Interviewer: The target is a spore coat protein from Bacteria, or possibly one domain of it, and the binder is a small two-helix protein.
Target sequence: MDPCGNLLHLKAIEGFAEVRDVARRYDDDRGRRYCDIFGTVTGDINITYCYPGVITAWHAHRRQYDEWFVIKGALKVGLALPNGDGTYRWTFVVLSEYDGKVLRIPPGVLHGWRNFTNEVAILMYHISEKYNPDDPDELRFTVDEVGADWSTPVK
Starting design: HHHHDDDDEDLEEYYEKQEKLYQKIWDELDEDRSELFDKFYAEAVKEAKENGKDDLDDDDIKKLKKKAAQETLKVMLIEFHKELKKA

Structure prediction before any mutation:
């Protein structure tokens, strides 16, 4: 089911997440500029410097959604959902500094990243809730538990 | 220069509806969270004693509570997706 089928600038990733264009992008002989990247900000904006070869996975949130934007480099983003029988299904999407896209990850979706390049990548992300130490909003799953194949397919 | 102001309102409305639905489902599931935790914690304590752990120190209790909490949240996540499909 495509919950965003009527939204022209919003594209679904098969029930895992949605991707949209940054609201305002300007390209000219001065440079490439992205404005109003996340729109409404309700929580925190964070930056991760993603070291080459590193995999960070898997996390999910009950109430928080994430919005991800790659400032520099590229990341293989993993998205996963439980099947209900102890197994998982997953998909991957690549986000890069050239995309001009924001990935929105809804509550309940397992997510992670791999920096498959040999340079540091910079991920900027908006989390929709402020951290609550009395009820932390983070579920953790191991790489082995989900079993997704983070390798680059051989062609 | 209009970028379809109606499209921006529609997207924001879509996200608002999604957030309200998701929060409603989690609020309902949270009503049973403590009961699920108590069940999984009791099971973890029972299993530890059956495996020969006669005395549980503070570190043991902390580990068993972490295990029960994780099992609770995983069950709730599965139920969340079941309820979301119904919506």
């Amino acid at each position: 089911m495509d919950p965003c089928g009527n939204l022209l600038h919003l594209k679904a990733i098969e029930g895992f997440a949605e991707v949209r264009d940054v609201a305002r992008r300007y390209d000219d002989d001065r440079g490439r500029r992205y404005c109003d990247i996340f729109g409404t900000v309700t929580g925190d904006i964070n930056i991760t410097y993603c070291y080459p070869g590193v995999i960070t996975a898997w996390h999910a949130h009950r109430r928080q959604y994430d919005e991800w934007f790659v400032i520099k480099g590229a990341l293989k983003v993993g998205l996963a959902l439980p099947n209900g029988d102890g197994t998982y299904r997953w998909t991957f999407v690549v986000l890069s500094e050239y995309d001009g896209k924001v990935l929105r990850i809804p509550p309940g979706v397992l997510h992670g990243w791999r920096n498959f390049t040999n340079e540091v990548a910079i991920l900027m992300y908006h989390i929709s809730e402020k951290y609550n130490p009395d009820d932390p909003d983070e579920l953790r799953f191991t790489v082995d538990e989900v079993g997704a194949d983070w390798s680059t397919p051989v062609k | 220069h209009h970028h379809h102001d109606d499209d921006d309102e529609d997207l924001e409305e879509y996200y608002e509806k999604q957030e309200k639905l998701y929060q409603k489902i989690w609020d309902e599931l949270d009503e049973d969270r403590s009961e699920l935790f108590d069940k999984f914690y009791a099971e973890a304590v029972k299993e530890a004693k059956e495996n020969g752990k006669d005395d549980l120190d503070d570190d043991d209790i902390k580990k068993l509570k972490k295990k029960a909490a994780q099992e609770t949240l995983k069950v709730m996540l599965i139920e969340f997706h079941k309820e979301l499909k119904k919506a």
How does the starting design sit?

Designer: It lays both helices on the target. In the first, the binder's L11 and Y14 pack near the target's L7 and L10, and Y15 and Q18 meet the target's R104. Further along, W26, D27 and D30 face the target's R62 and R63, and R33 pairs with D135. In the second, L73, L77, I78 and H81 cover a largely greasy surface that includes the target's P82, G108, L139 and F141, while K74 pairs with E145. All of this, structures and outcomes alike, comes from a structure prediction model; no assay has measured any of it.

Interviewer: That design is our first template. Its D7 grazes the target's H9, Y14 packs on L7 and L10 and hydrogen-bonds to E18, and D27 forms a salt bridge with R63. So if I introduce D to E at position 7, Y to Q at position 14 and D to E at position 27, does predicted binding go down?

Designer: Yes, it is predicted to drop. None of the new side chains keeps a steady contact with the target. The lost salt bridge to R63 may contribute, but the replacements arrive together, so none can be blamed alone. The template stays.

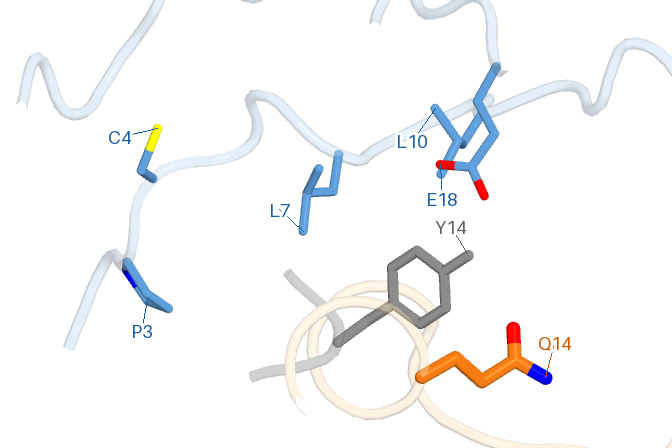
Y to Q at position 14, near the target's L7, L10 and E18, with the old side chain in gray, the new one in orange and the target's residues in blue. These views use one predicted model apiece and draw its polar contacts as dashes; only those that persist from model to model count as bonds in the text.

Interviewer: Next, Y15 packs on the target's R104, W26 packs on R62 and bonds to its backbone, and L77 packs on P82, G108, L139 and F141. I would like to ask, if you don't mind, whether Y to W at position 15, W to M at position 26 and L to V at position 77 are bad news for the binder's predicted binding.

Designer: Yes, bad news: a large predicted loss. The model no longer settles on a placement, so there are no new contacts to read. Valine is smaller than leucine and may fill the greasy site less well, though the design doesn't isolate it. The template stays.

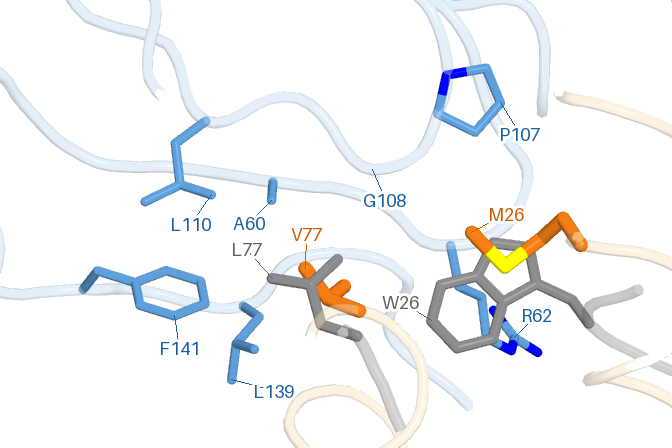
W to M at position 26 and L to V at position 77, near the target's R62, G108, L139 and F141.

Interviewer: Now D to Y at position 7, where D7 only grazes the target's H9, and H to Y at position 81, where H81 packs on L81, P82 and G108 and bonds to the backbone of G108. Gain, loss or no change in the prediction?

Designer: Loss, and a large one. Y81 still packs on the target's L81 and G108, but leaves P82, and its hydrogen bond moves to the backbone of V109. Y7 finds nothing steady. Tyrosine's extra bulk may suit position 81 poorly, but the contacts don't really explain so large a fall. The template stays.

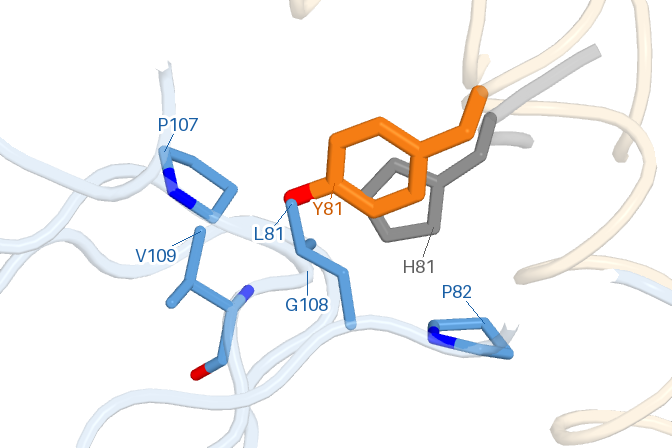
H to Y at position 81, near the target's L81, P82, G108 and V109.

Interviewer: In the same template, D8 has no steady contact, L11 packs on the target's L10, and Q23 brushes R63. If I introduce D to F at position 8, L to M at position 11 and Q to D at position 23, does predicted binding go down?

Designer: No, it is predicted to go up. F8 grazes the target's G39 and T40, M11 packs on H9, L10 and R20, and D23 forms a salt bridge with R63. A negative charge facing that arginine is a likely help, though the gain belongs to the set. This design becomes the template.

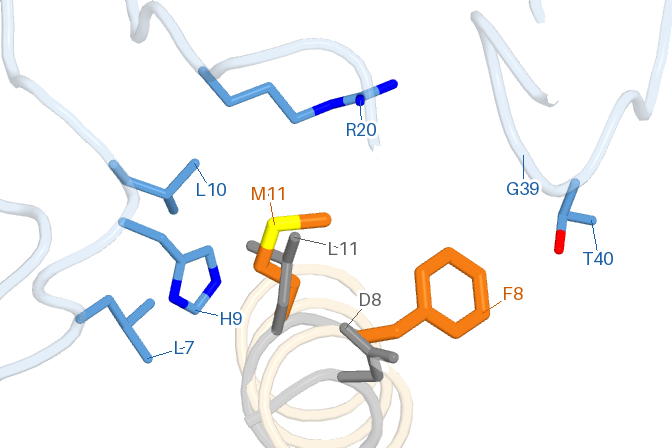
D to F at position 8 and L to M at position 11, near the target's H9, L10, R20, G39 and T40.

Interviewer: In the new template, Y15 packs on the target's R104, F80 brushes P107 and G108, and H81 packs on P82 and G108 and bonds to the backbone of G108. Are Y to E at position 15, F to L at position 80 and H to N at position 81 bad news for predicted binding, if you don't mind my asking?

Designer: Yes, they are, by a wide predicted margin. The model finds no placement it trusts, so the new contacts are unknown. Asparagine is smaller than histidine and may pack less well on P82 and G108, but the replacements can't be separated. The template stays.

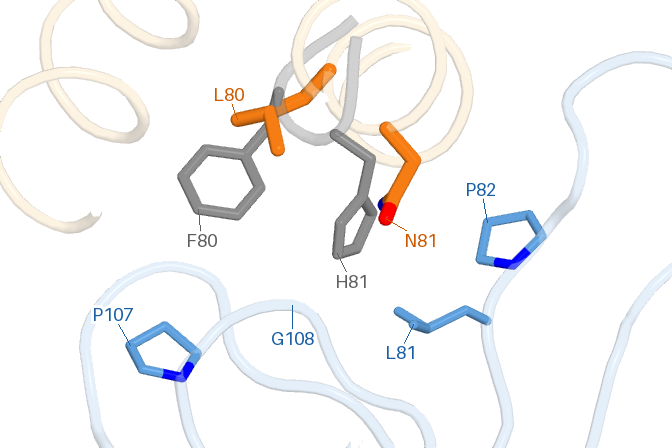
F to L at position 80 and H to N at position 81, near the target's P82, P107 and G108.

Interviewer: D27 holds a salt bridge with the target's R63. R33 lies near R62, a like charge, and pairs with D135. Gain, loss or no change in the prediction from D to P at position 27 and R to K at position 33?

Designer: Loss, again large. No reliable placement emerges. Proline tends to break helices, and position 27 lies within one, so it is the likelier culprit; lysine at least keeps the positive charge. That remains an inference, and the template stays.

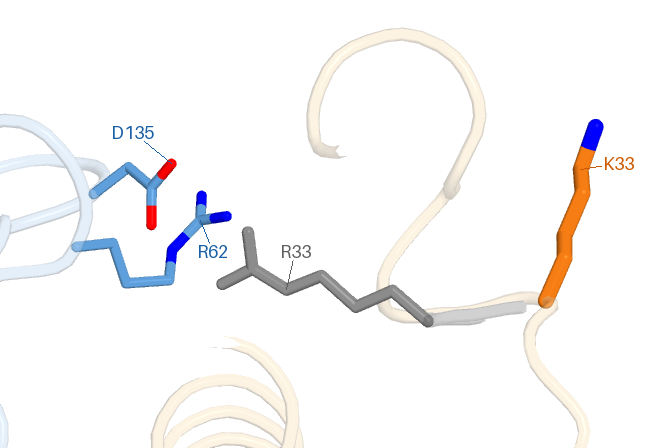
R to K at position 33, laid onto the template's pose, near the target's R62 and D135.

Interviewer: Q18 hydrogen-bonds to the target's R104, and Q70 bonds to the backbone of E138 and R140. So if I introduce Q to A at position 18 and Q to E at position 70, does predicted binding go down?

Designer: Yes, it is expected to drop sharply, with no dependable placement. Alanine has no polar group with which to replace the bond to R104, which may be part of the cost. Glutamate's share is unknown. The template stays.

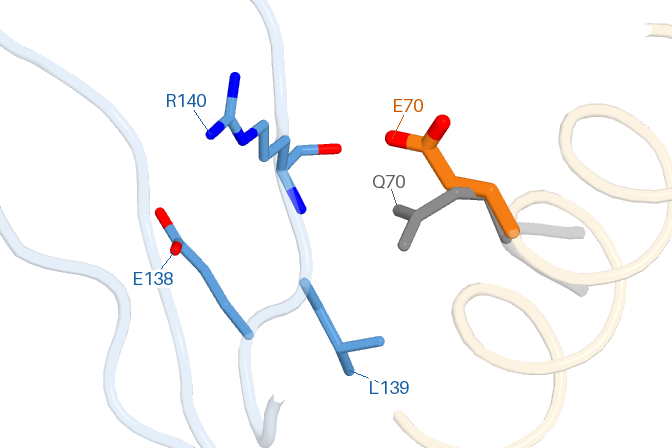
Q to E at position 70, near the target's E138, L139 and R140.

Interviewer: D10 touches nothing steadily, while W26 packs on the target's R62 and R63 and bonds to the backbone of R62. I would like to ask whether D to T at position 10 and W to N at position 26 are bad news for predicted binding.

Designer: No, the prediction is good news. N26 still packs on R62 and R63 and bonds to the backbone of R62, and it adds a side-chain bond to R62 and another from its own backbone. Nearby, E19 now packs on Y65 and pairs with R104. A small polar side chain seems to suit this spot, although T10, still without a steady contact, came along too. This design is the new template.

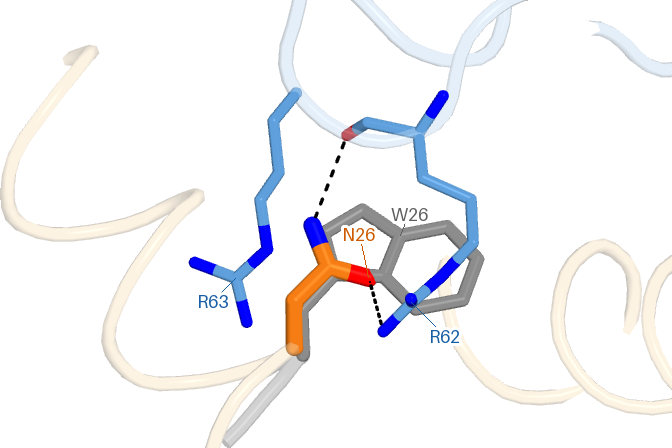
W to N at position 26, near the target's R62 and R63.

Interviewer: From there, D to N at position 7, where D7 has no steady contact, and I to A at position 78, where I78 packs on the target's P82 and G84. Gain, loss or no change in the prediction?

Designer: Loss, a large one. The whole pose shifts, and neither new residue holds a steady contact. Y14 also leaves the target's L7, and F80 leaves G108. Alanine is much smaller than isoleucine, so lost greasy packing is a reasonable guess. The template stays.

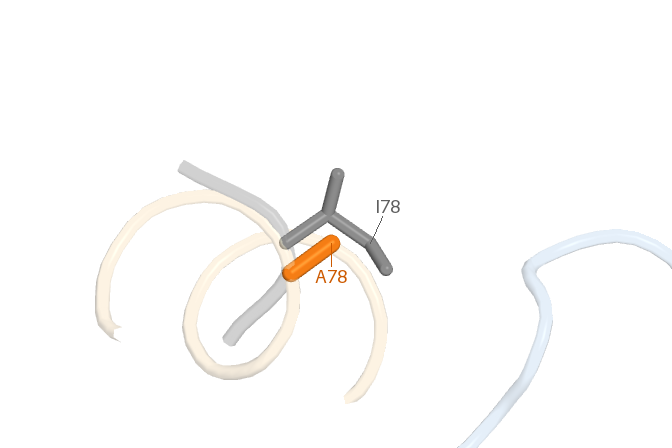
I to A at position 78, with the old binder laid onto the new pose and no target residue close enough to be drawn.

Interviewer: Y14 packs on the target's L7 and L10 and hydrogen-bonds to E18; Y15 packs on L10 and R104. If I introduce Y to R at both position 14 and position 15, does predicted binding go down?

Designer: No, it is predicted to hold about steady. That is hard to read from the contacts: R14 touches nothing steadily, and R15 packs on R104 despite the like charge. Y22, L77 and F80 each lose a contact as well. Nothing visible accounts for the lack of a loss. With no gain, the template stays.

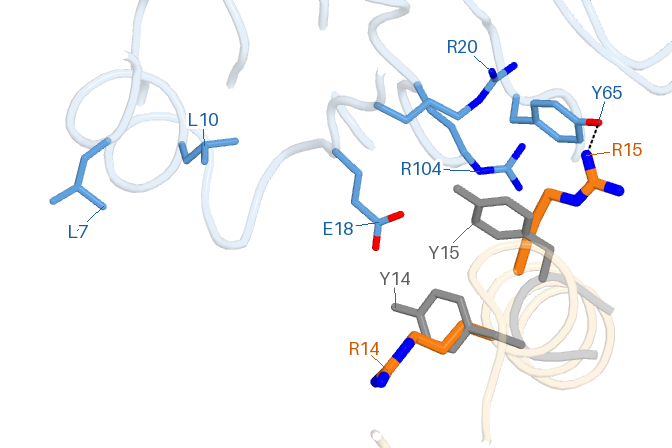
Y to R at positions 14 and 15, near the target's L7, L10, E18 and R104.

Interviewer: E12 brushes the target's T40, Y14 packs on L7 and L10 and bonds to E18, and F80 packs on G108. Would E to Q at position 12, Y to F at position 14 and F to I at position 80 be bad news for predicted binding?

Designer: Yes, very bad news, according to the model. The pose shifts: F14 packs on the target's G15, Y15 swaps R104 for E18, and Q12 and I80 have no steady contact. Isoleucine lacks phenylalanine's flat ring, which may matter against G108, but the shift blurs any single cause. The template stays.

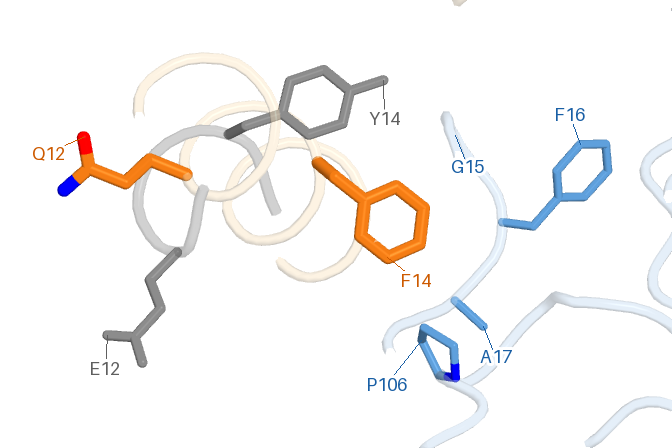
E to Q at position 12 and Y to F at position 14, with the old binder laid onto the new pose, near the target's G15, F16, A17 and P106.

Interviewer: L77 packs on the target's P82, G108, L139 and F141, and F80 on G108. Gain, loss or no change in the prediction from L to I at position 77 and F to L at position 80?

Designer: Loss, a plain one. I77 packs on R62, G108 and L139 but gives up P82 and F141, and L80 only brushes the surface. Isoleucine is as greasy as leucine, so its different shape may be what fits less well. The two replacements remain entangled, and the template stays.

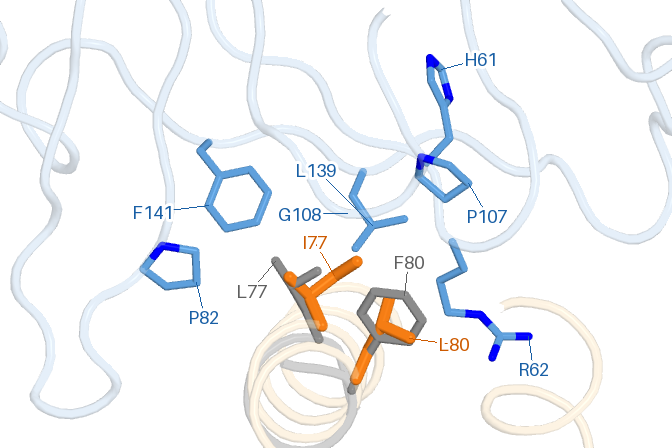
L to I at position 77 and F to L at position 80, near the target's R62, P82, G108, L139 and F141.

Interviewer: D23 forms a salt bridge with the target's R63, and L73 packs on L139. So if I introduce D to Q at position 23 and L to W at position 73, does predicted binding go down?

Designer: Yes, a long way down, by the prediction. Q23 keeps only a hydrogen bond to R63. W73 packs on both R62 and L139, yet N26 loses some of its bonds to R62, and R33 loses its salt bridge with D135. Giving up the negative charge opposite R63 probably hurts, but the bulky tryptophan may share the blame. The template stays.

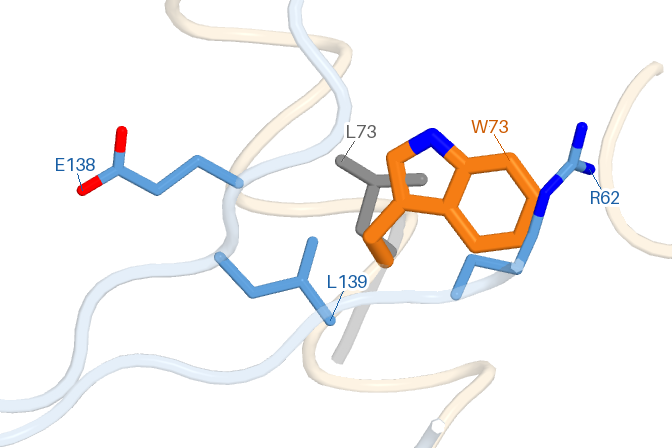
L to W at position 73, near the target's R62, E138 and L139.

Interviewer: M11 packs on the target's L10, while E19 packs on Y65 and pairs with R104. May I ask whether M to Y at position 11 and E to K at position 19 are bad news for predicted binding?

Designer: No, they are predicted to be good news. Y11 packs on N6, L10 and R20, hydrogen-bonds to R20, and makes a backbone-to-backbone bond with N6. K19 forms a salt bridge with E129. Y15 also gains a bond to R20, and E12 one to the backbone of T40. Tyrosine combines a ring with a polar group, which plausibly suits this mixed spot, and lysine has the charge to match E129. Their shares can't be split. This design becomes the template.

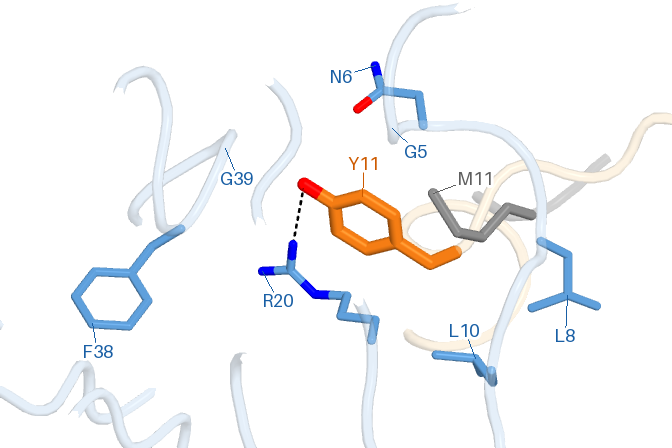
M to Y at position 11, near the target's N6, L10, R20 and G39.

Interviewer: In this template, E9 shares a backbone-to-backbone bond with the target's L8, and Q18 hydrogen-bonds to R104. Gain, loss or no change in the prediction from E to Y at position 9 and Q to H at position 18?

Designer: Loss, of plain size. The pose shifts. Y9 packs on L10 but the bond to L8 is gone, H18 holds nothing steady, and Y11 no longer packs on R20. Losing the polar contact with R104 may be part of it. The template stays.

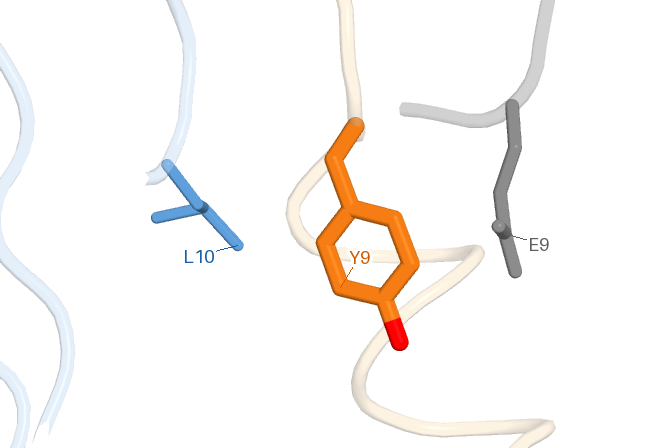
E to Y at position 9, with the old binder laid onto the new pose, near the target's L10.

Interviewer: L77 packs on the target's G108, L139 and F141, and I78 on P82 and G84. If I introduce L to K at position 77 and I to V at position 78, does predicted binding go down?

Designer: Yes, it is predicted to fall heavily, without a placement to inspect. Lysine puts a charge where the template has a greasy side chain against L139 and F141, a likely penalty. Valine's part can't be separated, and the template stays.

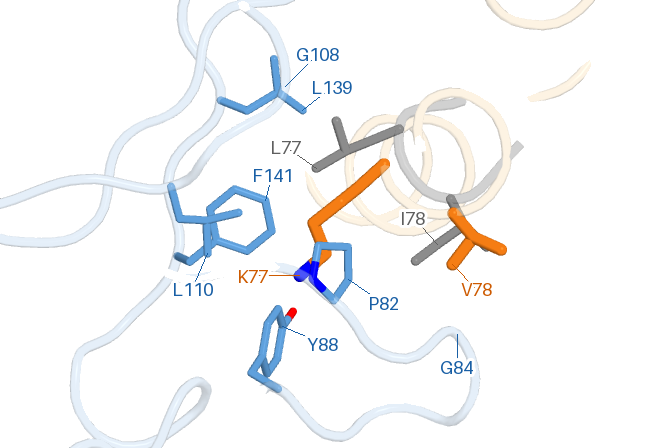
L to K at position 77 and I to V at position 78, laid onto the template's pose, near the target's P82, G84, G108, L139 and F141.

Interviewer: Y14 now packs on the target's L8, L10 and E18 and bonds to E18, with L77 as before. Are Y to G at position 14 and L to M at position 77 bad news for predicted binding?

Designer: Yes, the prediction is plainly worse. M77 actually touches more of the greasy site, reaching P82 and L110 as well, but G14 touches nothing. Near the target's first loop, E9, T10 and E12 also lose contacts. Glycine has no side chain to pack and tends to loosen a helix, so it is the likelier problem. The template stays.

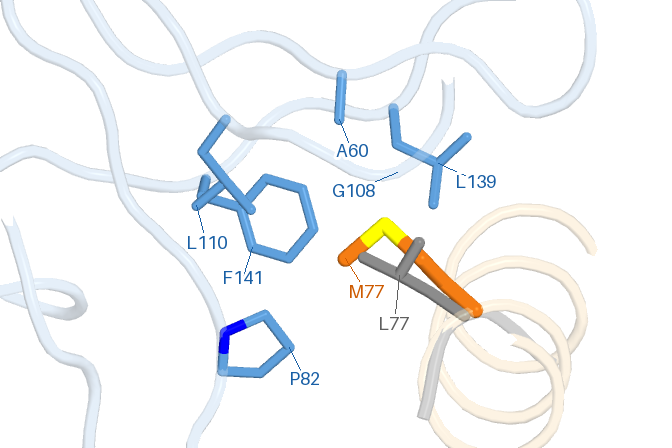
L to M at position 77, near the target's P82, G108, L110, L139 and F141.

Interviewer: Y15 hydrogen-bonds to the target's R20 and E67 and packs on Y65, E67 and R104. Y22 packs on P107, and M76 brushes R62. Gain, loss or no change in the prediction from Y to W at position 15, Y to R at position 22 and M to F at position 76?

Designer: Loss, a large one. W15 packs on Y65, R104 and P106, but the bonds to R20 and E67 are gone. R22 bonds to the backbone of P107, and F76 packs on R62, so contacts appear as well as vanish. Tryptophan lacks tyrosine's hydroxyl, which may explain the missing bonds, though not necessarily the whole fall. The template stays.

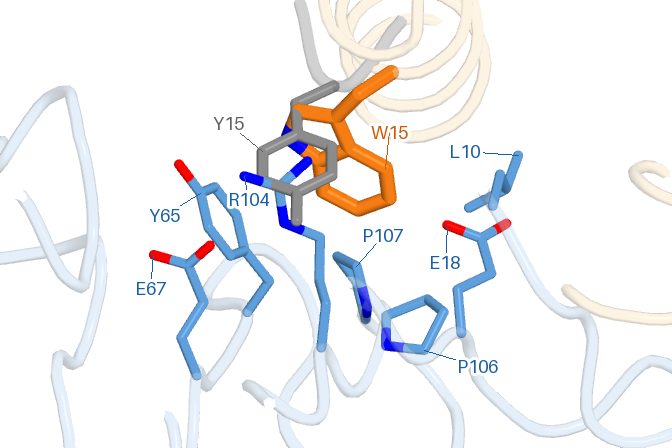
Y to W at position 15, near the target's E18, Y65, E67, R104 and P106.

Interviewer: Which design ends up best?

Designer: The one with Y11 and K19, which also carries F8, T10, D23 and N26. It is predicted to bind far better than the starting design, with a confident modelled interface. Whether it really binds is unknown.
Final design: HHHHDDDFETYEEYYEKQKKLYDKINDELDEDRSELFDKFYAEAVKEAKENGKDDLDDDDIKKLKKKAAQETLKVMLIEFHKELKKA

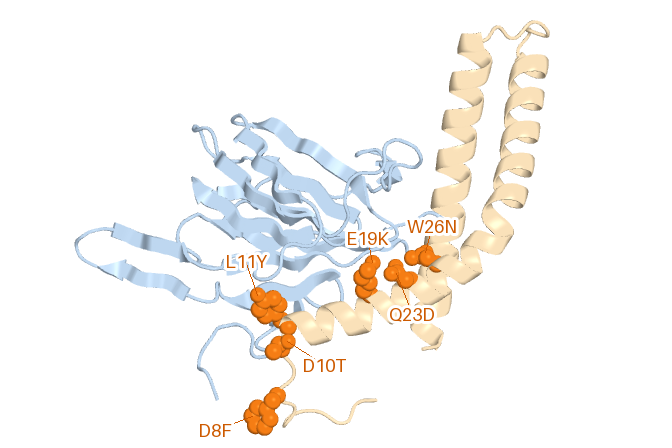
The whole final complex, with the target in pale blue, the binder in pale orange and the side chains that differ from the start as orange spheres.

Interviewer: So what does this target want from a binder?

Designer: The predictions favor matching its charges first. The target's R62 and R63 call for acids, here D23, D27 and D30, with a small polar residue, N26, among them. Its own acids call for positive partners: K19 for E129, R33 for D135 and K74 for E145. D30 and K74 are never varied, so their case rests on contacts alone.

The second helix needs greasy side chains of the right size. Every replacement tried at L77 and I78 goes with a predicted loss, as does the one at L73, and F80 and H81 look similarly intolerant. Each came with other replacements, so the pattern is suggestive, not proven.

At the other end, Y11 offers a ring and a polar group to N6, L10 and R20. Q18 suits R104, and Q70 suits the backbone of E138 and R140. Y15 looks useful, since tryptophan and glutamate there both accompany large losses. The tyrosines at 14 and 15 are still not settled: arginine at both was predicted to be neutral in an earlier template.

What to avoid, then: proline inside the first helix, a charge at position 77, a shrunken side chain at 78, and giving up the acids that face R62 and R63. And don't judge a replacement by its new contacts alone, because several designs gain some and are still predicted to bind worse.